# Substitutions in a nanobody against TM_1000

Our target is the UPF0332 protein TM_1000 from Thermotoga maritima.

Target sequence: MNEKEKIIEYWRRRARECLDDAKLLLKNERLHSAVNRIYYALFYQVSALLLAKGLSFSKHSGVLAAFNREFVKTGKVNKELGKFYNRMFEHRKTGDYGELVEFEEENVKDWIRKAEGFLDAIEKLIEDLKRA

Starting nanobody, numbered sequentially: QVQLVESGGGMVQPGGSLRLSCAASGFDLLFYTLSWVRRAPGKGPEWVSVINVVNDKISYADSVEGRFTISRDNAKNTLYLQMNSLKPEDTALYYCARERFYGGEYYIDYWGQGTQVTVSS

Structure prediction before any mutation:
């Protein structure tokens, strides 16, 4: 496994770990923290995907822009997955900057379920790129 | 709680048509790969059709391509299988399935109870 592949695998592992953390945080009624972990699950997985295409970024907004440009706008990723990443990006910004926001437990449960499907979809794309 | 409930099966003559439905609850079907799998009497499961979550790519088994059409309705959270030009060999219990992709492999994590399709004169 070359160095790039080791980094991709590390980020894929981090993505799943973040989602597991979100589930634990939800169980403990830590909704803001859970939302943060949901976003980072998506972020790590998308970062792994972009690195599989030889792209990496120092800023979260660069990852978002590249994901939309390279995968969503081209139809390689369905629009609902793209909308979900955008939504979680915005929720992370709101929570991280100390804005007064209340998240509902049922919404966080829904977002965790969607994040699970999102991680699977992106993992499939990563595997397809490795075989191409 | 994840549930998949199939309906629309029945008896039909060769050359006939049926539309199967799979009502999903406990998850948004747009965020998962969904498939139809069938089991003929005395045989193991046979994959029939799939909508892949990544880019909504649709694939069919060779034995049904051109005759069956998979689709979904997001508003109803429901998967469909339109079955045309039915043959006796299409007789089977038809299942709706939710698939996961993890560790480089697909696997089914939830099945429906199945709906029976019988094609005979």
């Amino acid at each position: 496994m070359n160095e790039k592949e080791k980094i991709i695998e590390y980020w894929r592992r981090r993505a799943r770990e973040c989602l597991d953390d979100a589930k634990l945080l939800l169980k403990n009624e830590r909704l803001h923290s859970a939302v943060n972990r949901i976003y980072y699950a998506l972020f790590y997985q998308v970062s792994a995907l972009l690195l599989a295409k030889g792209l990496s970024f120092s800023k979260h907004s660069g990852v978002l822009a590249a994901f939309n440009r390279e995968f969503v706008k081209t139809g390689k990723v369905n629009k609902e997955l793209g909308k979900f990443y955008n939504r979680m990006f915005e929720h992370r910004k709101t929570g991280d900057y100390g804005e007064l926001v209340e998240f509902e437990e049922e919404n966080v449960k829904d977002w965790i379920r969607k994040a699970e499907g999102f991680l699977d979809a992106i993992e499939k794309l990563i595997e397809d790129l490795k075989r191409a | 709680q994840v549930q998949l409930v199939e309906s629309g099966g029945g008896m039909v003559q060769p050359g006939g048509s049926l539309r199967l439905s799979c009502a999903a609850s406990g998850f948004d079907l747009l965020f998962y790969t969904l498939s139809w799998v069938r089991r003929a009497p005395g045989k193991g499961p046979e994959w029939v059709s799939v909508i892949n979550v990544v880019n909504d790519k649709i694939s069919y088994a060779d034995s049904v391509e051109g005759r069956f059409t998979i689709s979904r309705d997001n508003a109803k959270n429901t998967l469909y299988l339109q079955m045309n030009s039915l043959k006796p060999e299409d007789t089977a219990l038809y299942y709706c399935a939710r698939e996961r992709f993890y560790g480089g492999e697909y696997y089914i994590d939830y099945w429906g109870q199945g709906t029976q399709v019988t094609v005979s004169s």

Every structure and outcome we discuss comes from prediction rather than measurement.

## L30V/Y32F

The predicted interface for L30V/Y32F is likely better than that of the starting design, so this variant becomes the current lead. In CDR1, valine rests against target E80 just as leucine does. Phenylalanine gives up tyrosine's hydrogen bonds to target E116 and the R113 backbone, and lies against E116 and G117. A helical glycine leaves a flat surface that may suit a bare ring, though we cannot credit either substitution alone.

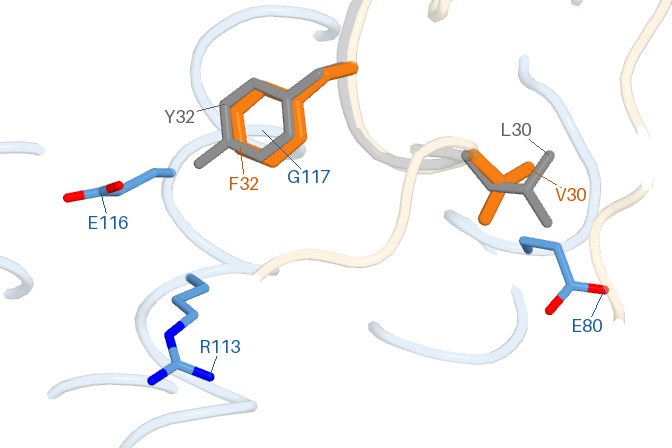
L30V/Y32F, with old side chains gray, new ones orange, and target E80, R113, E116 and G117 blue. These views use one predicted model apiece and draw its polar contacts as dashes; the text goes by what most predictions agree on, which may be fewer bonds.

## F101Y

Prediction places F101Y about level with the current lead, so we keep phenylalanine. Both rings at this CDR3 position lie along target E123, K124 and E127. Tyrosine adds packing against target D120 and a backbone hydrogen bond to R16, without evident benefit.

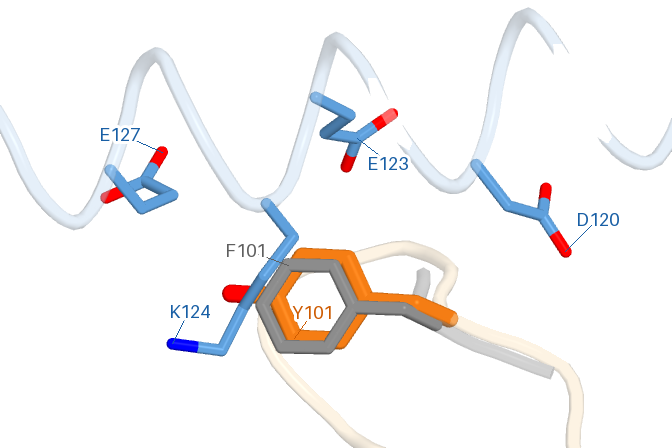
F101Y beside target D120, E123, K124 and E127.

## G26D/F31W/F101K

According to the structural model, G26D/F31W/F101K greatly decreases binding. In the current lead, G26 grazes target R113, F31 nestles among target E80, L81, F84 and K114, and F101 covers part of a helix. The variant cannot be placed reliably, so we cannot tell whether added bulk or new charges are responsible.

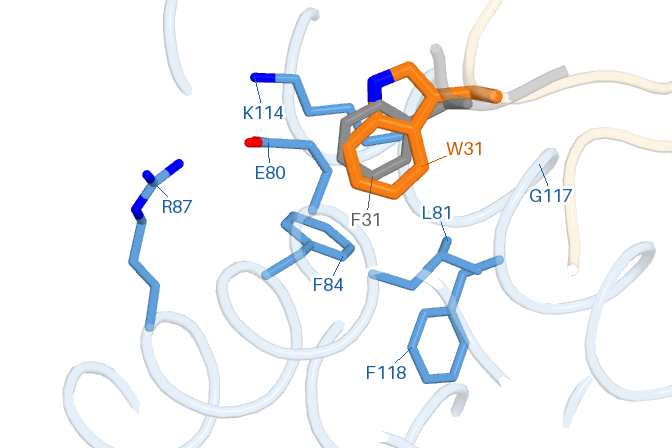
F31W with target E80, L81, F84 and K114.

## F32D

The modelled interface for F32D is likely far worse than that of the current lead. Aspartate abandons the packing on target E116 and G117 and only brushes R113. We probably pay twice, removing a ring and bringing a negative charge near a glutamate.

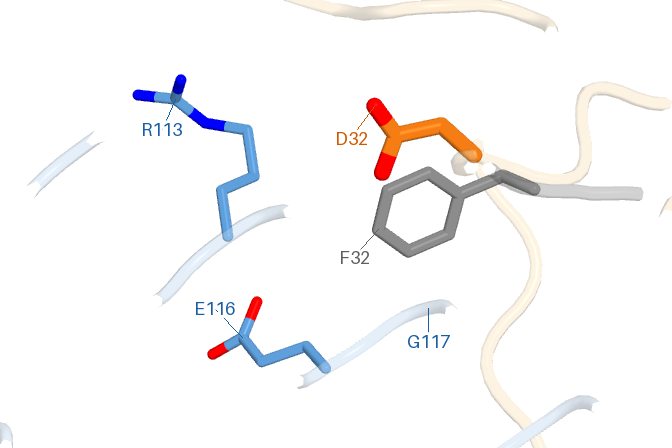
F32D beside target R113, E116 and G117.

## F31I

Prediction puts F31I far below the current lead, with no dependable binding arrangement. This single substitution tells us that hydrophobicity alone is insufficient here. The patch around target L81 and F84 seems to need phenylalanine's reach and flat shape.

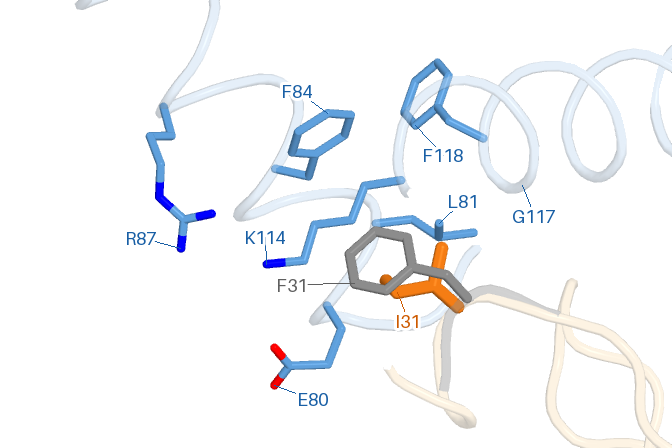
F31I with target E80, L81, F84 and K114.

## F31Q/V54L/D56T

In the model, F31Q/V54L/D56T sharply decreases binding. Besides the F31 ring, we replace two CDR2 residues: V54, which sits against target A121, K124 and L125, and D56, which touches target N78. The new placement is too uncertain to interpret. Losing F31 could suffice, given the isoleucine result, but the other substitutions may contribute.

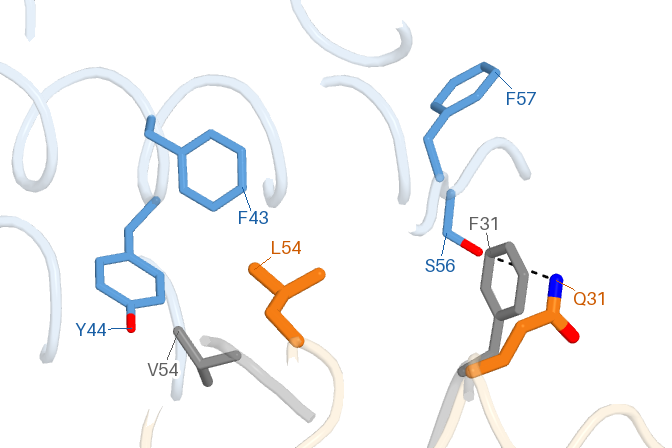
V54L and F31Q, with the old binder laid onto the new pose, near target F43, Y44, S56 and F57.

## V53S/F101Y

The computed interface for V53S/F101Y is likely about equal to that of the current lead, which stays. Serine loses valine's contact with target A121 but retains the backbone hydrogen bond to N78. Tyrosine preserves the packing along target E123, K124 and E127, which may explain why the pair is tolerated.

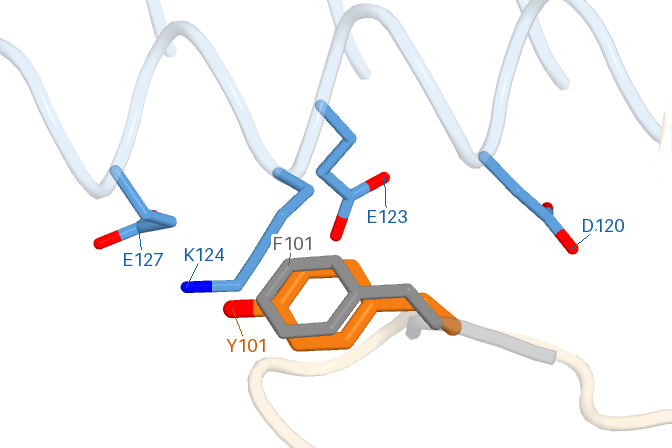
F101Y against target D120, E123, K124 and E127.

## V30H/D56H

Modelling places V30H/D56H below the current lead. The histidines preserve the packing on target E80 and N78, and each adds a hydrogen bond to N78, H30 through its backbone. These contacts do not explain the decline, but they warn us that extra hydrogen bonds need not help.

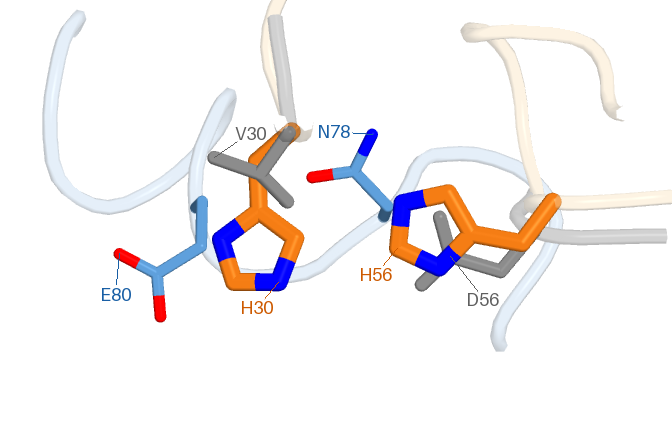
V30H/D56H beside target N78 and E80.

## F32Q/Y102W

According to the model, F32Q/Y102W greatly weakens binding. Glutamine trades the packing on target E116 and G117 for a hydrogen bond to the R113 backbone. In CDR3, tryptophan keeps tyrosine's contact with target R16 and reaches E123, while binder G103 loses its backbone bond to that glutamate. The result with F32D makes the missing ring a plausible cause, though neither substitution is isolated.

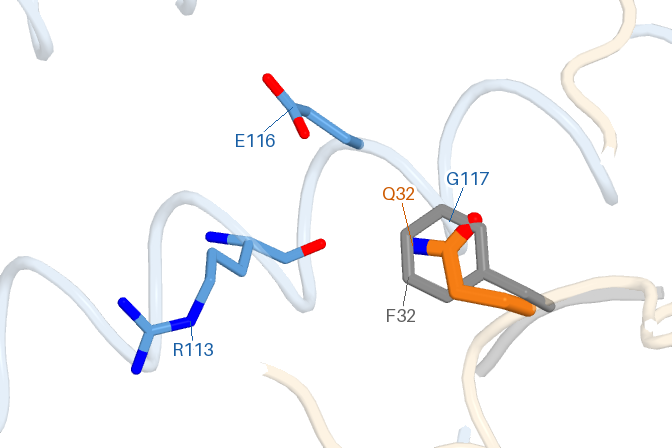
F32Q beside target R113, E116 and G117.

## V30G/F32Y

The predicted interface for V30G/F32Y is likely worse than that of the current lead. Glycine has no side chain to rest on target E80. Tyrosine restores its original hydrogen bonds, and binder R98 and R100 regain salt bridges to target E116. Those polar gains apparently fail to repay the lost packing.

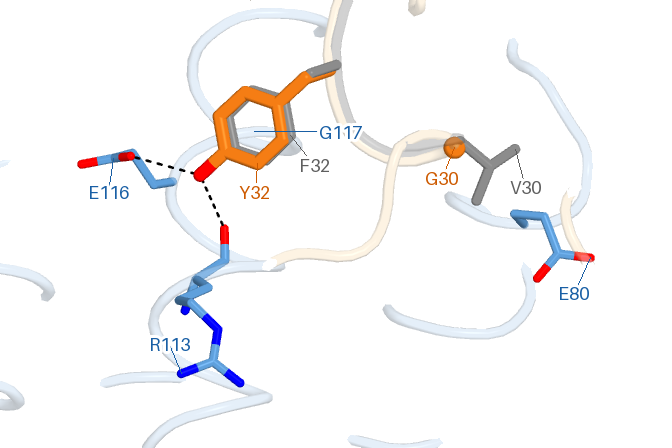
V30G/F32Y with target E80, R113, E116 and G117.

## Y102R

Prediction places Y102R slightly above the current lead, and we carry it forward. Like tyrosine, arginine lies against target R16, although it brings two positive charges together. Meanwhile, binder R100 recovers packing and a salt bridge with target E116, so the small benefit may be indirect.

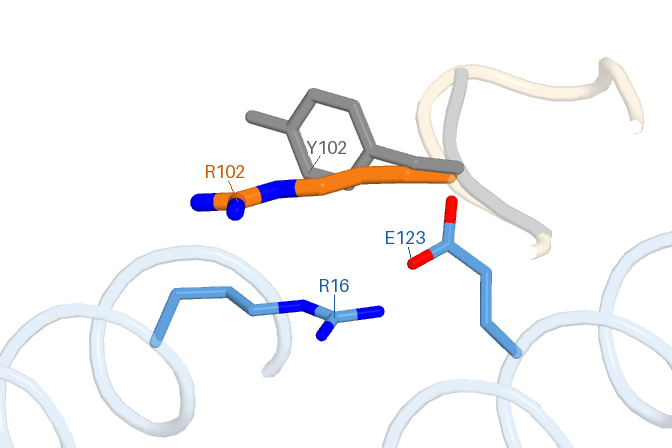
Y102R beside target R16 and E123.

## V53S/F101Y/E105R

In the model, V53S/F101Y/E105R slightly increases binding, and all three substitutions join the current lead. S53 again gives up target A121, and Y101 keeps phenylalanine's contacts. Position 105 in CDR3 makes no consistent target contact with either side chain.

Since V53S/F101Y is neutral earlier, the charge reversal may help at a distance from the target's acidic helix face. But R102 is now present too, so the credit remains uncertain.

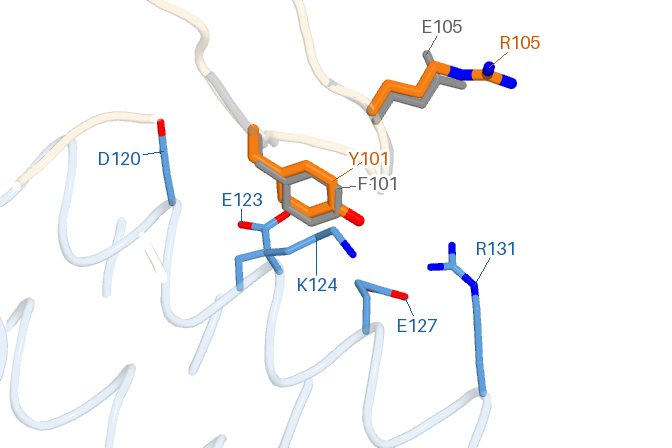
F101Y and E105R with target D120, E123, K124, E127 and R131.

## V54N

The modelled interface for V54N is likely far worse than that of the current lead. Asparagine keeps the backbone pairing with target N78 and still touches A121 and L125, but loses K124. Elsewhere, packing disappears between binder D28 and target K114, and between binder R100 and target D120. Burying a polar amide in a largely nonpolar niche is probably costly.

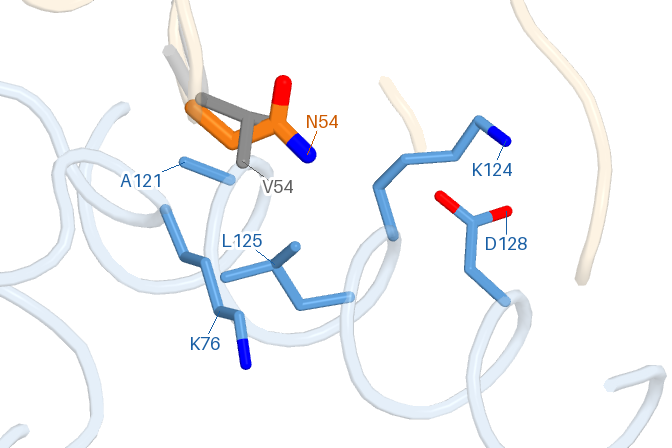
V54N among target K76, A121, K124 and L125.

## F32Y/S53V

Prediction puts F32Y/S53V below the current lead. Valine regains target A121. Tyrosine bonds to the target R113 backbone but no longer packs against E116, which also loses its salt bridge to binder R100. Both returns to Y32 thus accompany a decline, suggesting a preference for phenylalanine, although each includes a second substitution.

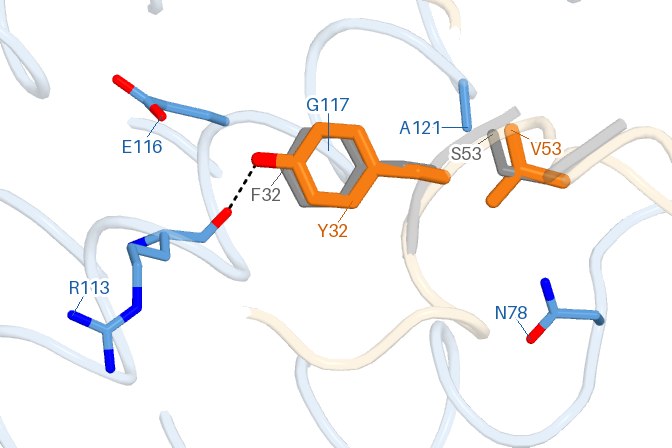
F32Y/S53V with target N78, R113, E116, G117 and A121.

## Y101R

According to the structural model, Y101R decreases binding. Arginine replaces ring packing on target E127 with a salt bridge, but also approaches the target's positive R131. Binder V54 and Y106 both lose contact with target K124. An aromatic ring seems to serve this surface better than a flexible, charged chain.

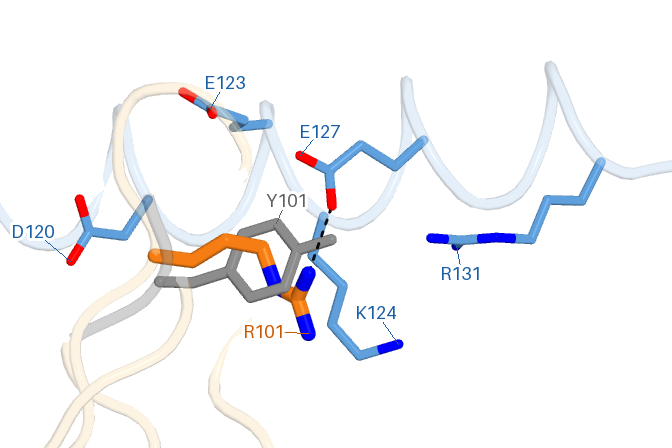
Y101R beside target E123, K124, E127 and R131.

## V54I/N55I

The computed interface for V54I/N55I is likely slightly worse than that of the current lead. I54 gains target V77 but loses L125, while I55 settles against target K76 and V77, in a loop that asparagine only skims. Binder D28 loses its packing on target K114, and R100 its salt bridge to target E116, perhaps offsetting those gains.

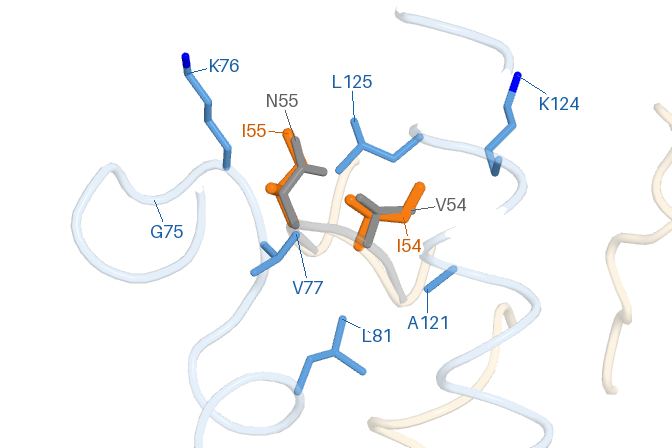
V54I/N55I with target K76, V77, A121, K124 and L125.

## V54W

Modelling places V54W below the current lead. Tryptophan retains the backbone pairing with target N78 and the packing on A121 and K124, but loses L125. New hydrogen bonds appear elsewhere, while binder R100 again loses its salt bridge to target E116. The ring is probably too large to sit as valine does.

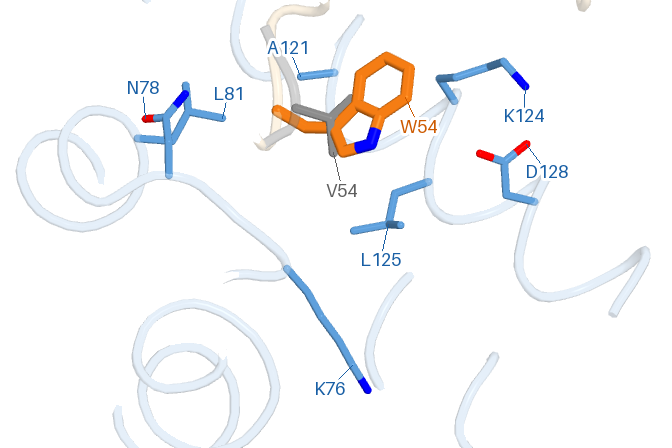
V54W among target N78, A121, K124 and L125.

## L30V/Y32F/V53S/F101Y/Y102R/E105R

These substitutions together give our best design, predicted to be far better than the start, with a confidently modelled interface.

Final sequence: QVQLVESGGGMVQPGGSLRLSCAASGFDLVFFTLSWVRRAPGKGPEWVSVINSVNDKISYADSVEGRFTISRDNAKNTLYLQMNSLKPEDTALYYCARERYRGGRYYIDYWGQGTQVTVSS

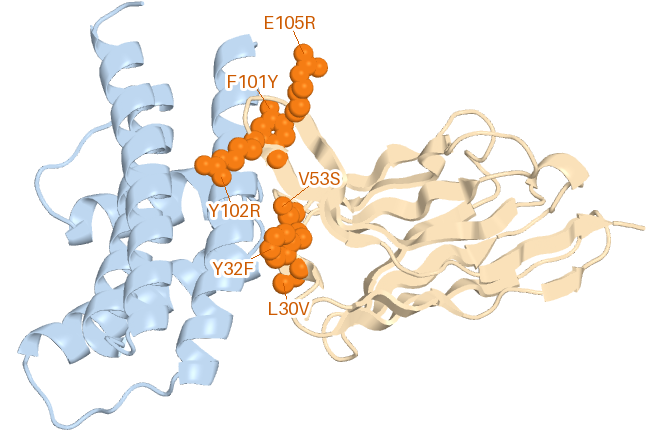
The final complex, with the target pale blue, the binder pale orange, and side chains that differ from the start as orange spheres.

So what does this target want? In the binder's CDR1, the predictions favor two phenylalanines: F31 against target L81, F84 and K114, and F32 over target E116 and G117. Beside them, a modest aliphatic residue at 30 rests on target E80.

In CDR2, they favor a compact, nonpolar valine at 54, against target A121, K124 and L125. The backbones of positions 53 and 54 hold target N78, and 53 tolerates serine or valine.

In CDR3, they favor phenylalanine or tyrosine at 101, along target E123, K124 and E127. Binder R100 bridges to target E116 and D120, though we never vary it. Arginine at 102, and possibly at 105, offers a small predicted gain.

The predictions argue against replacing F31, putting aspartate or glutamine at 32, making 54 polar or bulky, and exchanging the ring at 101 for a charge. On this surface, they generally favor well-fitted packing over an extra hydrogen bond or salt bridge.